Q: The target is ADP-ribose pyrophosphatase from Heyndrickxia: MLYHNLAVVVMVKNNDGKILLVDHPYRGWEFPGGYVNRGETIKEAAIREVEEETGIHIIISKFLGIEQDVEKMTCIIILEGATVSGELIHSDEHKGVEYFSVDEALNKMEIQKYKERLKHCVMEENIPFVL

The starting binder is a nanobody: QVQLQESGGGLVQPGGSLRLSCAASGFTNDTEVESWVRQAPGEGREWVSSIYLDTPRIYYADSVKGRFTIARDNVKNTLYLLMDSLKSDDTAVYYCARVDEDGGGNVQHYWGQGTQVTVSS

The two are predicted to dock like this:
Amino acid sequence: MLYHNLAVVVMVKNNDGKILLVDHPYRGWEFPGGYVNRGETIKEAAIREVEEETGIHIIISKFLGIEQDVEKMTCIIILEGATVSGELIHSDEHKGVEYFSVDEALNKMEIQKYKERLKHCVMEENIPFVL
Amino acid sequence: QVQLQESGGGLVQPGGSLRLSCAASGFTNDTEVESWVRQAPGEGREWVSSIYLDTPRIYYADSVKGRFTIARDNVKNTLYLLMDSLKSDDTAVYYCARVDEDGGGNVQHYWGQGTQVTVSS
């Protein structure tokens, strides 16, 4: 029996309301995130992926929504995280890590689906969303 | 009434050791993250170490890695920072900090009053 993969992505916000993005070599600027590993909760995976990709420690502040990629059999949980501590790093997997205002992020993101994700995340009347 | 109370600071020679304590009382939410943050004279606050209490993950700033150890006694509700191989650059006021989430999306930040650590010959 086939099951959907479970992934998590996080809109990480600092105290200035800027969001943290990572620059993927092929997909461009995106929310940090990844698959939820066996034996790991969604919250644990979110915190781990953000730390691994950005060096930043977060707590989860809000559930924002769910996206589904039926073709890839993946359910994506979208969370909001608040920065707590840590220092920005650059991993070998990403070309950059940076904070942006929402408007800057919308201009930097190249994938339309990721732009729409961000728009839903910042519109309180649409939260939580299912897409 | 919620309270964080640091203790254990003092004067120590370079290469020496010190243990800081932070007693927590009055908190009703589950603890998410507890941290040590320091501030040297004339400088901004510098993050030192954090512990996530439920998963537990422990993190250190590069400047203290291998020399400092964060630990927690859950029975006493007390956070510790064990500092070894102290250097003059470690001279600072050390603050205990706590960040909780209340289940409704509200993030709460708490700070103690600080304890002075002075490393000098």

How does it sit on the target?

A: The structures and binding effects described here are all computed, not measured. Residues are numbered sequentially along each chain, not by an antibody scheme.

CDR2 lies across a target helix and the neighbouring strand. Its Y52 rests against target I47, H57 and I58 and hydrogen-bonds to the I58 backbone, while its D54 forms a salt bridge with target K43. Binder V33, V99 and V107 cover a hydrophobic patch made of target I59, A82 and V84, and framework W47 leans on target H57, S85 and G86.

Q: What does T31N+T55V do in the first round?

A: Predicted affinity rises sharply, and this becomes the working design. In CDR1, T31 has no stable contact, whereas N31 meets target I59 and hydrogen-bonds to the backbone of target I60. In CDR2, T55 touches target E44, and V55 reaches K43 as well, plausibly suiting the hydrocarbon stems of those charged side chains.

Contacts shift elsewhere too: binder R57 gains a salt bridge with target E40, and the hydrogen bond to target S85 passes from binder S50 to W47. Neither mutation can take the credit alone.

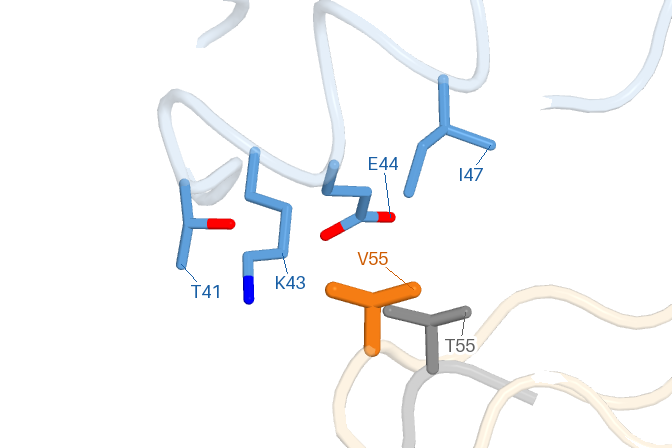
T55V beside target T41, K43, E44 and I47, with the old side chain gray, the new one orange and target residues blue. Only one of the repeated predictions is pictured each time, with dashes for its possible hydrogen bonds; a bond that most other predictions lack is treated as absent in the text.

Q: What about E32A, in CDR1?

A: It comes out ahead in the prediction and is kept. E32 pairs with target K43 in the starting design, but in the working design it only grazes target I59, as does alanine. The contacts don't explain the gain, though shedding a charge that no longer has a partner may help.

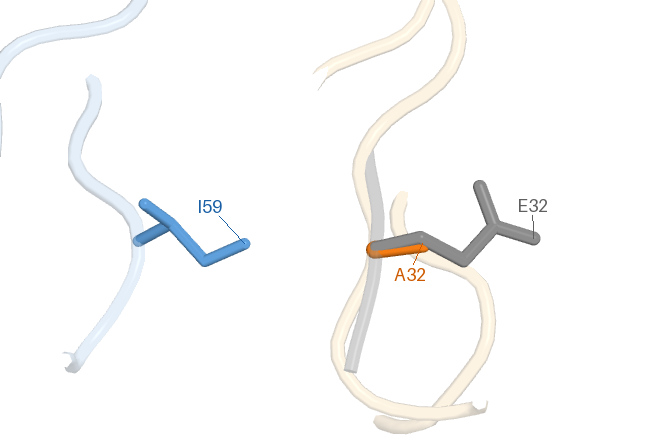
E32A next to target I59.

Q: How does V55D+D100I fare?

A: Computed binding goes down steeply, so the pair is dropped. V55 lies against target K43 and E44, while D55 puts a negative charge close to E44. Binder D54 loses its salt bridge, and N31 loses its hold on target I59 and I60. In CDR3, position 100 only brushes target I59 with either side chain. Repulsion at the helix is the likelier cause, although the mutations aren't separated.

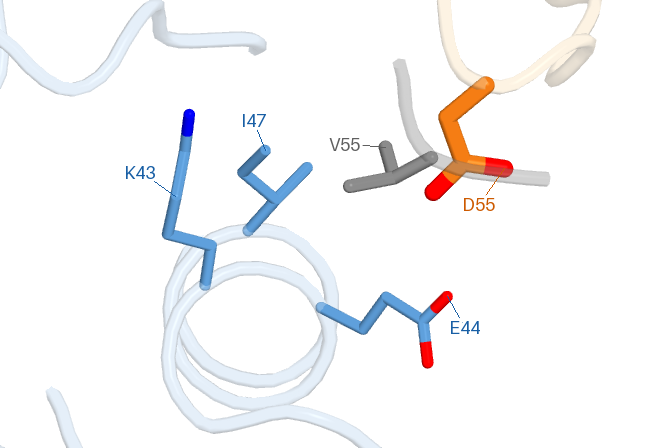
V55D with target K43, E44 and I47.

Q: And changing two CDR2 tyrosines, with Y52M+Y59H?

A: That is expected to be a much weaker binder, and both tyrosines stay. M52 still reaches target I47 but gives up the contact and backbone hydrogen bond with I58. H59 keeps the tyrosine's contacts with target E51 and H57 and adds a hydrogen bond to E51. Binder R57 also trades its salt bridges with target E40 and E44 for one with E51. The new polar contacts apparently cannot make up for what is lost.

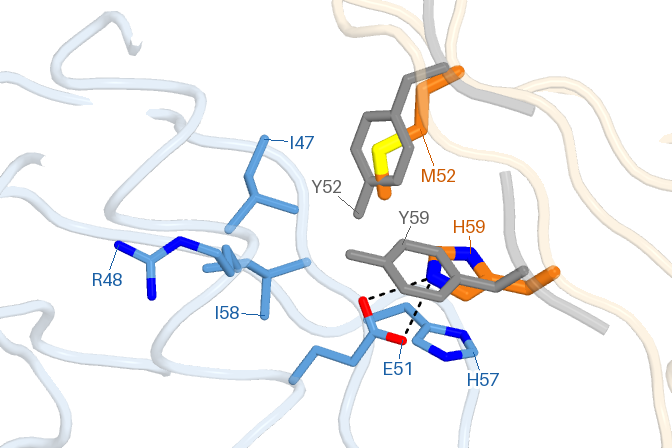
Y52M+Y59H among target I47, R48, E51, H57 and I58.

Q: What happens with R57I+E101V?

A: Computed binding goes up, and both mutations join the working design. Binder R57 has salt bridges with target E40 and E44, but also sits against the positively charged R48. Isoleucine exchanges all that for a hydrophobic contact with target I47.

In CDR3, V101 touches target I59 and S61 just as glutamate does, without bringing a charge to that partly nonpolar surface. Binder V33 also picks up target I59 as V107 lets go of it. Either mutation, or both, could supply the gain.

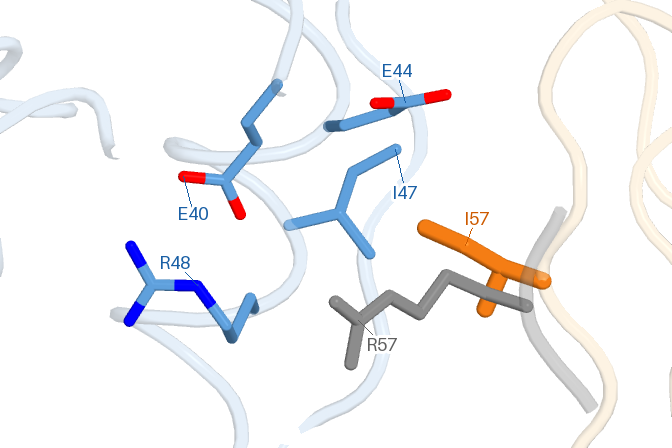
R57I with target E40, E44, I47 and R48.

Q: Does N29F+G103I change anything?

A: Predicted affinity holds about level, and the pair is not adopted. Position 29 in CDR1 and position 103 in CDR3 make no lasting contact before or after, so the added hydrophobic groups seem to have nothing to rest against.

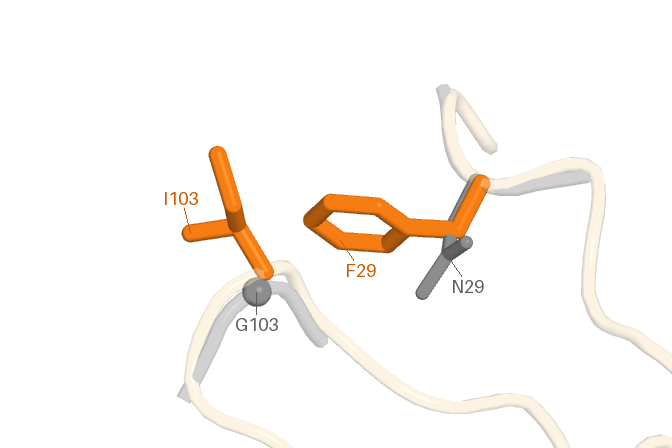
N29F+G103I, with no target residue near enough to draw.

Q: What about V99I, in CDR3?

A: The prediction is essentially a tie, so V99 stays. Both side chains sit against target I59 and V84. The patch appears to accept an extra carbon without rewarding it.

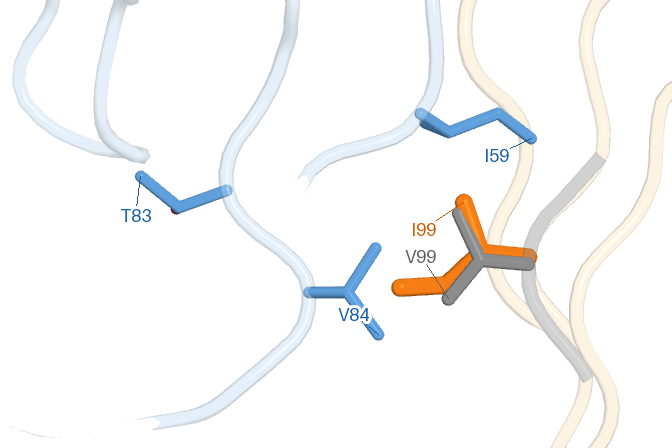
V99I beside target I59, T83 and V84.

Q: And G103E?

A: Computed binding is about the same, and glycine remains. Glutamate, like glycine and isoleucine at this CDR3 position, finds no regular partner on the target.

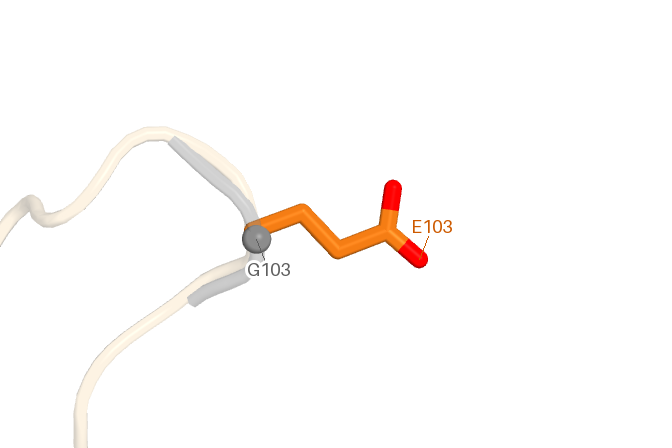
G103E, with no target residue within drawing range.

Q: How does G105P do, further along that loop?

A: It comes out behind in the prediction and is set aside. G105 skims target S61 and K62, while proline settles against K62. That closer contact doesn't account for the loss, but proline restricts the backbone, and the loop may need a shape that glycine allows.

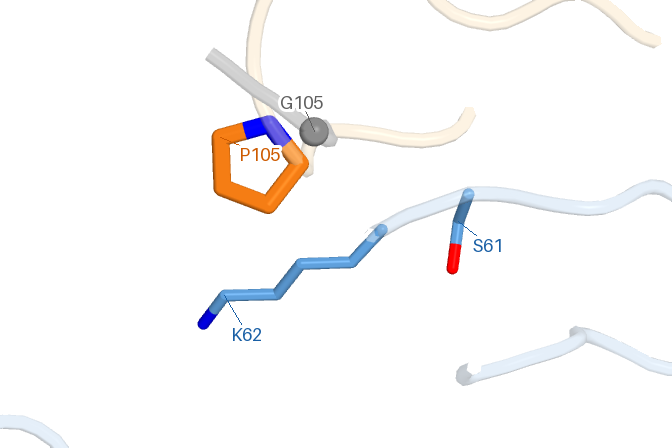
G105P near target S61 and K62.

Q: What does G104W do next door?

A: Expected binding hardly moves, and the working design stands. G104 lightly touches target K62, and tryptophan makes no consistent contact at all, so its large ring presumably points away from the interface.

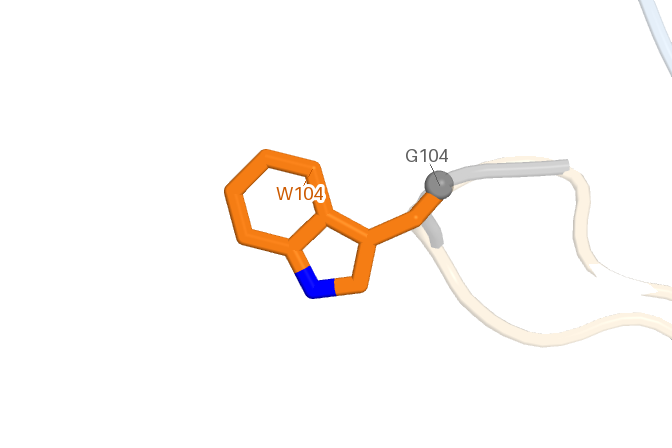
G104W, with no target residue close enough to show.

Q: What comes of the round with Y52L+V101D?

A: Predicted affinity falls a long way, and neither mutation is kept. L52 retains target I47 but loses I58, including the backbone hydrogen bond. D101 retains target S61 but loses I59. Each change thus removes a contact with the same target strand, and a new hydrogen bond from binder N31 to target K43 evidently does not compensate.

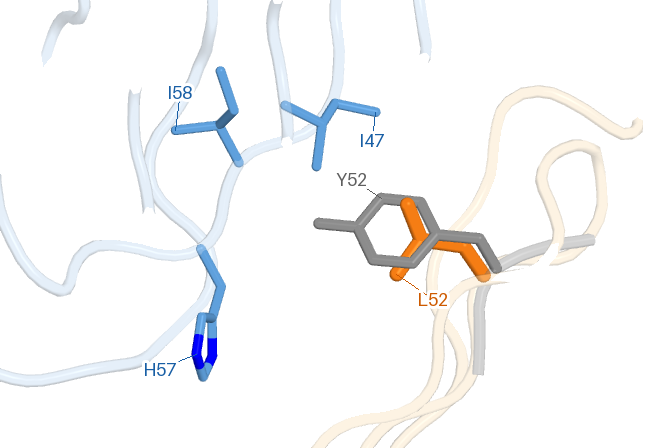
Y52L with target I47, H57 and I58.

Q: And S50N+Y59G, both in CDR2?

A: It draws level in the prediction and is not carried forward. S50 only grazes target S85, and N50 grazes H57 and S85. Removing the Y59 ring erases its contacts with target I47, E51 and H57, so the contacts alone would suggest a loss. Binder Y59 may contribute less than it appears to, unless N50 offsets its removal.

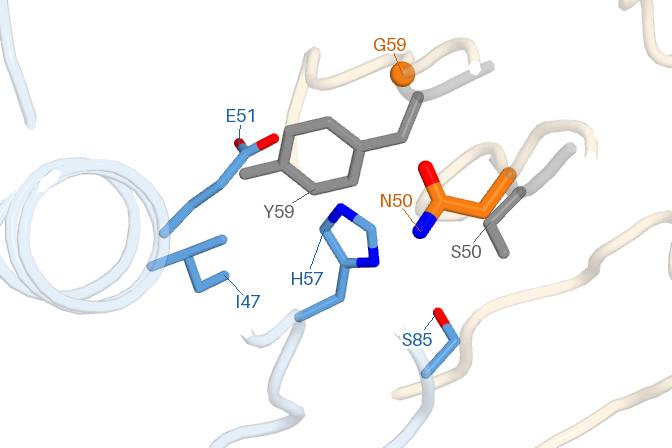
S50N+Y59G among target I47, E51, H57 and S85.

Q: What about Y52T+Y59H?

A: This is expected to be a far weaker binder, so it is discarded. The short T52 loses the tyrosine's contacts with target I47 and I58, and H59 keeps only target H57. Binder V99 also slips off target V84. Since the previous round tolerates losing the Y59 ring, position 52 is the stronger suspect.

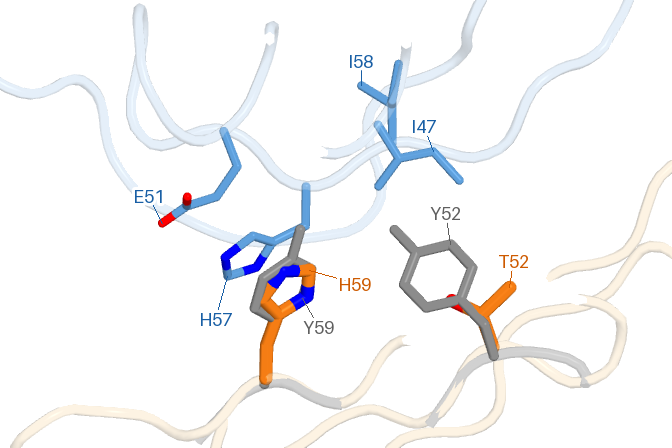
Y52T+Y59H with target I47, E51, H57 and I58.

Q: What does Y52L do by itself?

A: Computed binding goes down, and tyrosine stays. Leucine again touches target I47 without reaching I58, and binder V107 loses target A82. This isolates a cost at position 52, probably because leucine lacks the tyrosine's reach and hydrogen-bonding hydroxyl. The drop is smaller than with Y52L+V101D, which suggests that aspartate at binder position 101 adds a penalty of its own.

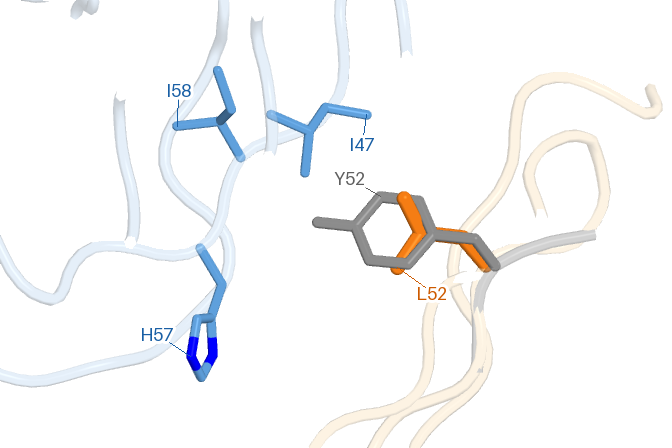
Y52L beside target I47, H57 and I58.

Q: And H109L, in CDR3?

A: Predicted affinity is about unchanged, so histidine is retained. H109 has only a glancing contact with target N15, and leucine has no steady one. That contact seems to matter little.

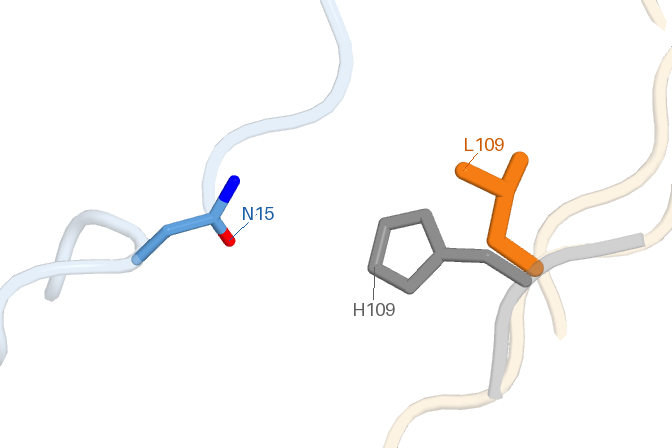
H109L near target N15.

Q: Which design ranks highest overall?

A: The working design carrying T31N+E32A+T55V+R57I+E101V. It is expected to be a much stronger binder than the starting design, and its interface is predicted with confidence.

Its sequence is: QVQLQESGGGLVQPGGSLRLSCAASGFTNDNAVESWVRQAPGEGREWVSSIYLDVPIIYYADSVKGRFTIARDNVKNTLYLLMDSLKSDDTAVYYCARVDVDGGGNVQHYWGQGTQVTVSS

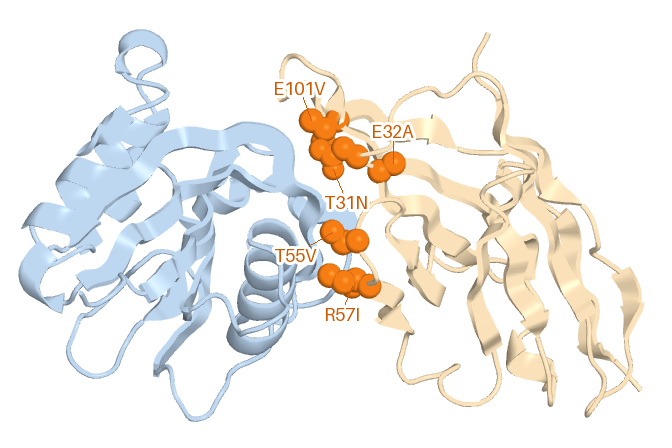
The whole final complex, with the target pale blue, the binder pale orange and side chains that differ from the start as orange spheres.

Q: So what does this target want from a binder?

A: The predictions favor hydrogen bonds to the backbone of its strand, surrounded by nonpolar contacts. The clearest preference is tyrosine at binder position 52, spanning target I47 and I58, since every variant that replaces it falls behind. Binder N31 supplies the other backbone bond, to target I60, though its benefit is seen only together with V55.

Along the helix, they favor binder D54 paired with target K43, and uncharged, branched side chains at binder positions 55 and 57. Over target I59, A82 and V84, the best design places valines at binder positions 33, 99, 101 and 107, with a small, neutral A32 nearby. Binder W47 and Y59 cover target H57, although Y59 looks replaceable.

The predictions argue against proline at binder position 105 and, on the evidence of paired mutations, against aspartate at 55 or 101. They show no reward for extra bulk at binder positions 29, 103 or 104, where the side chains do not engage the target.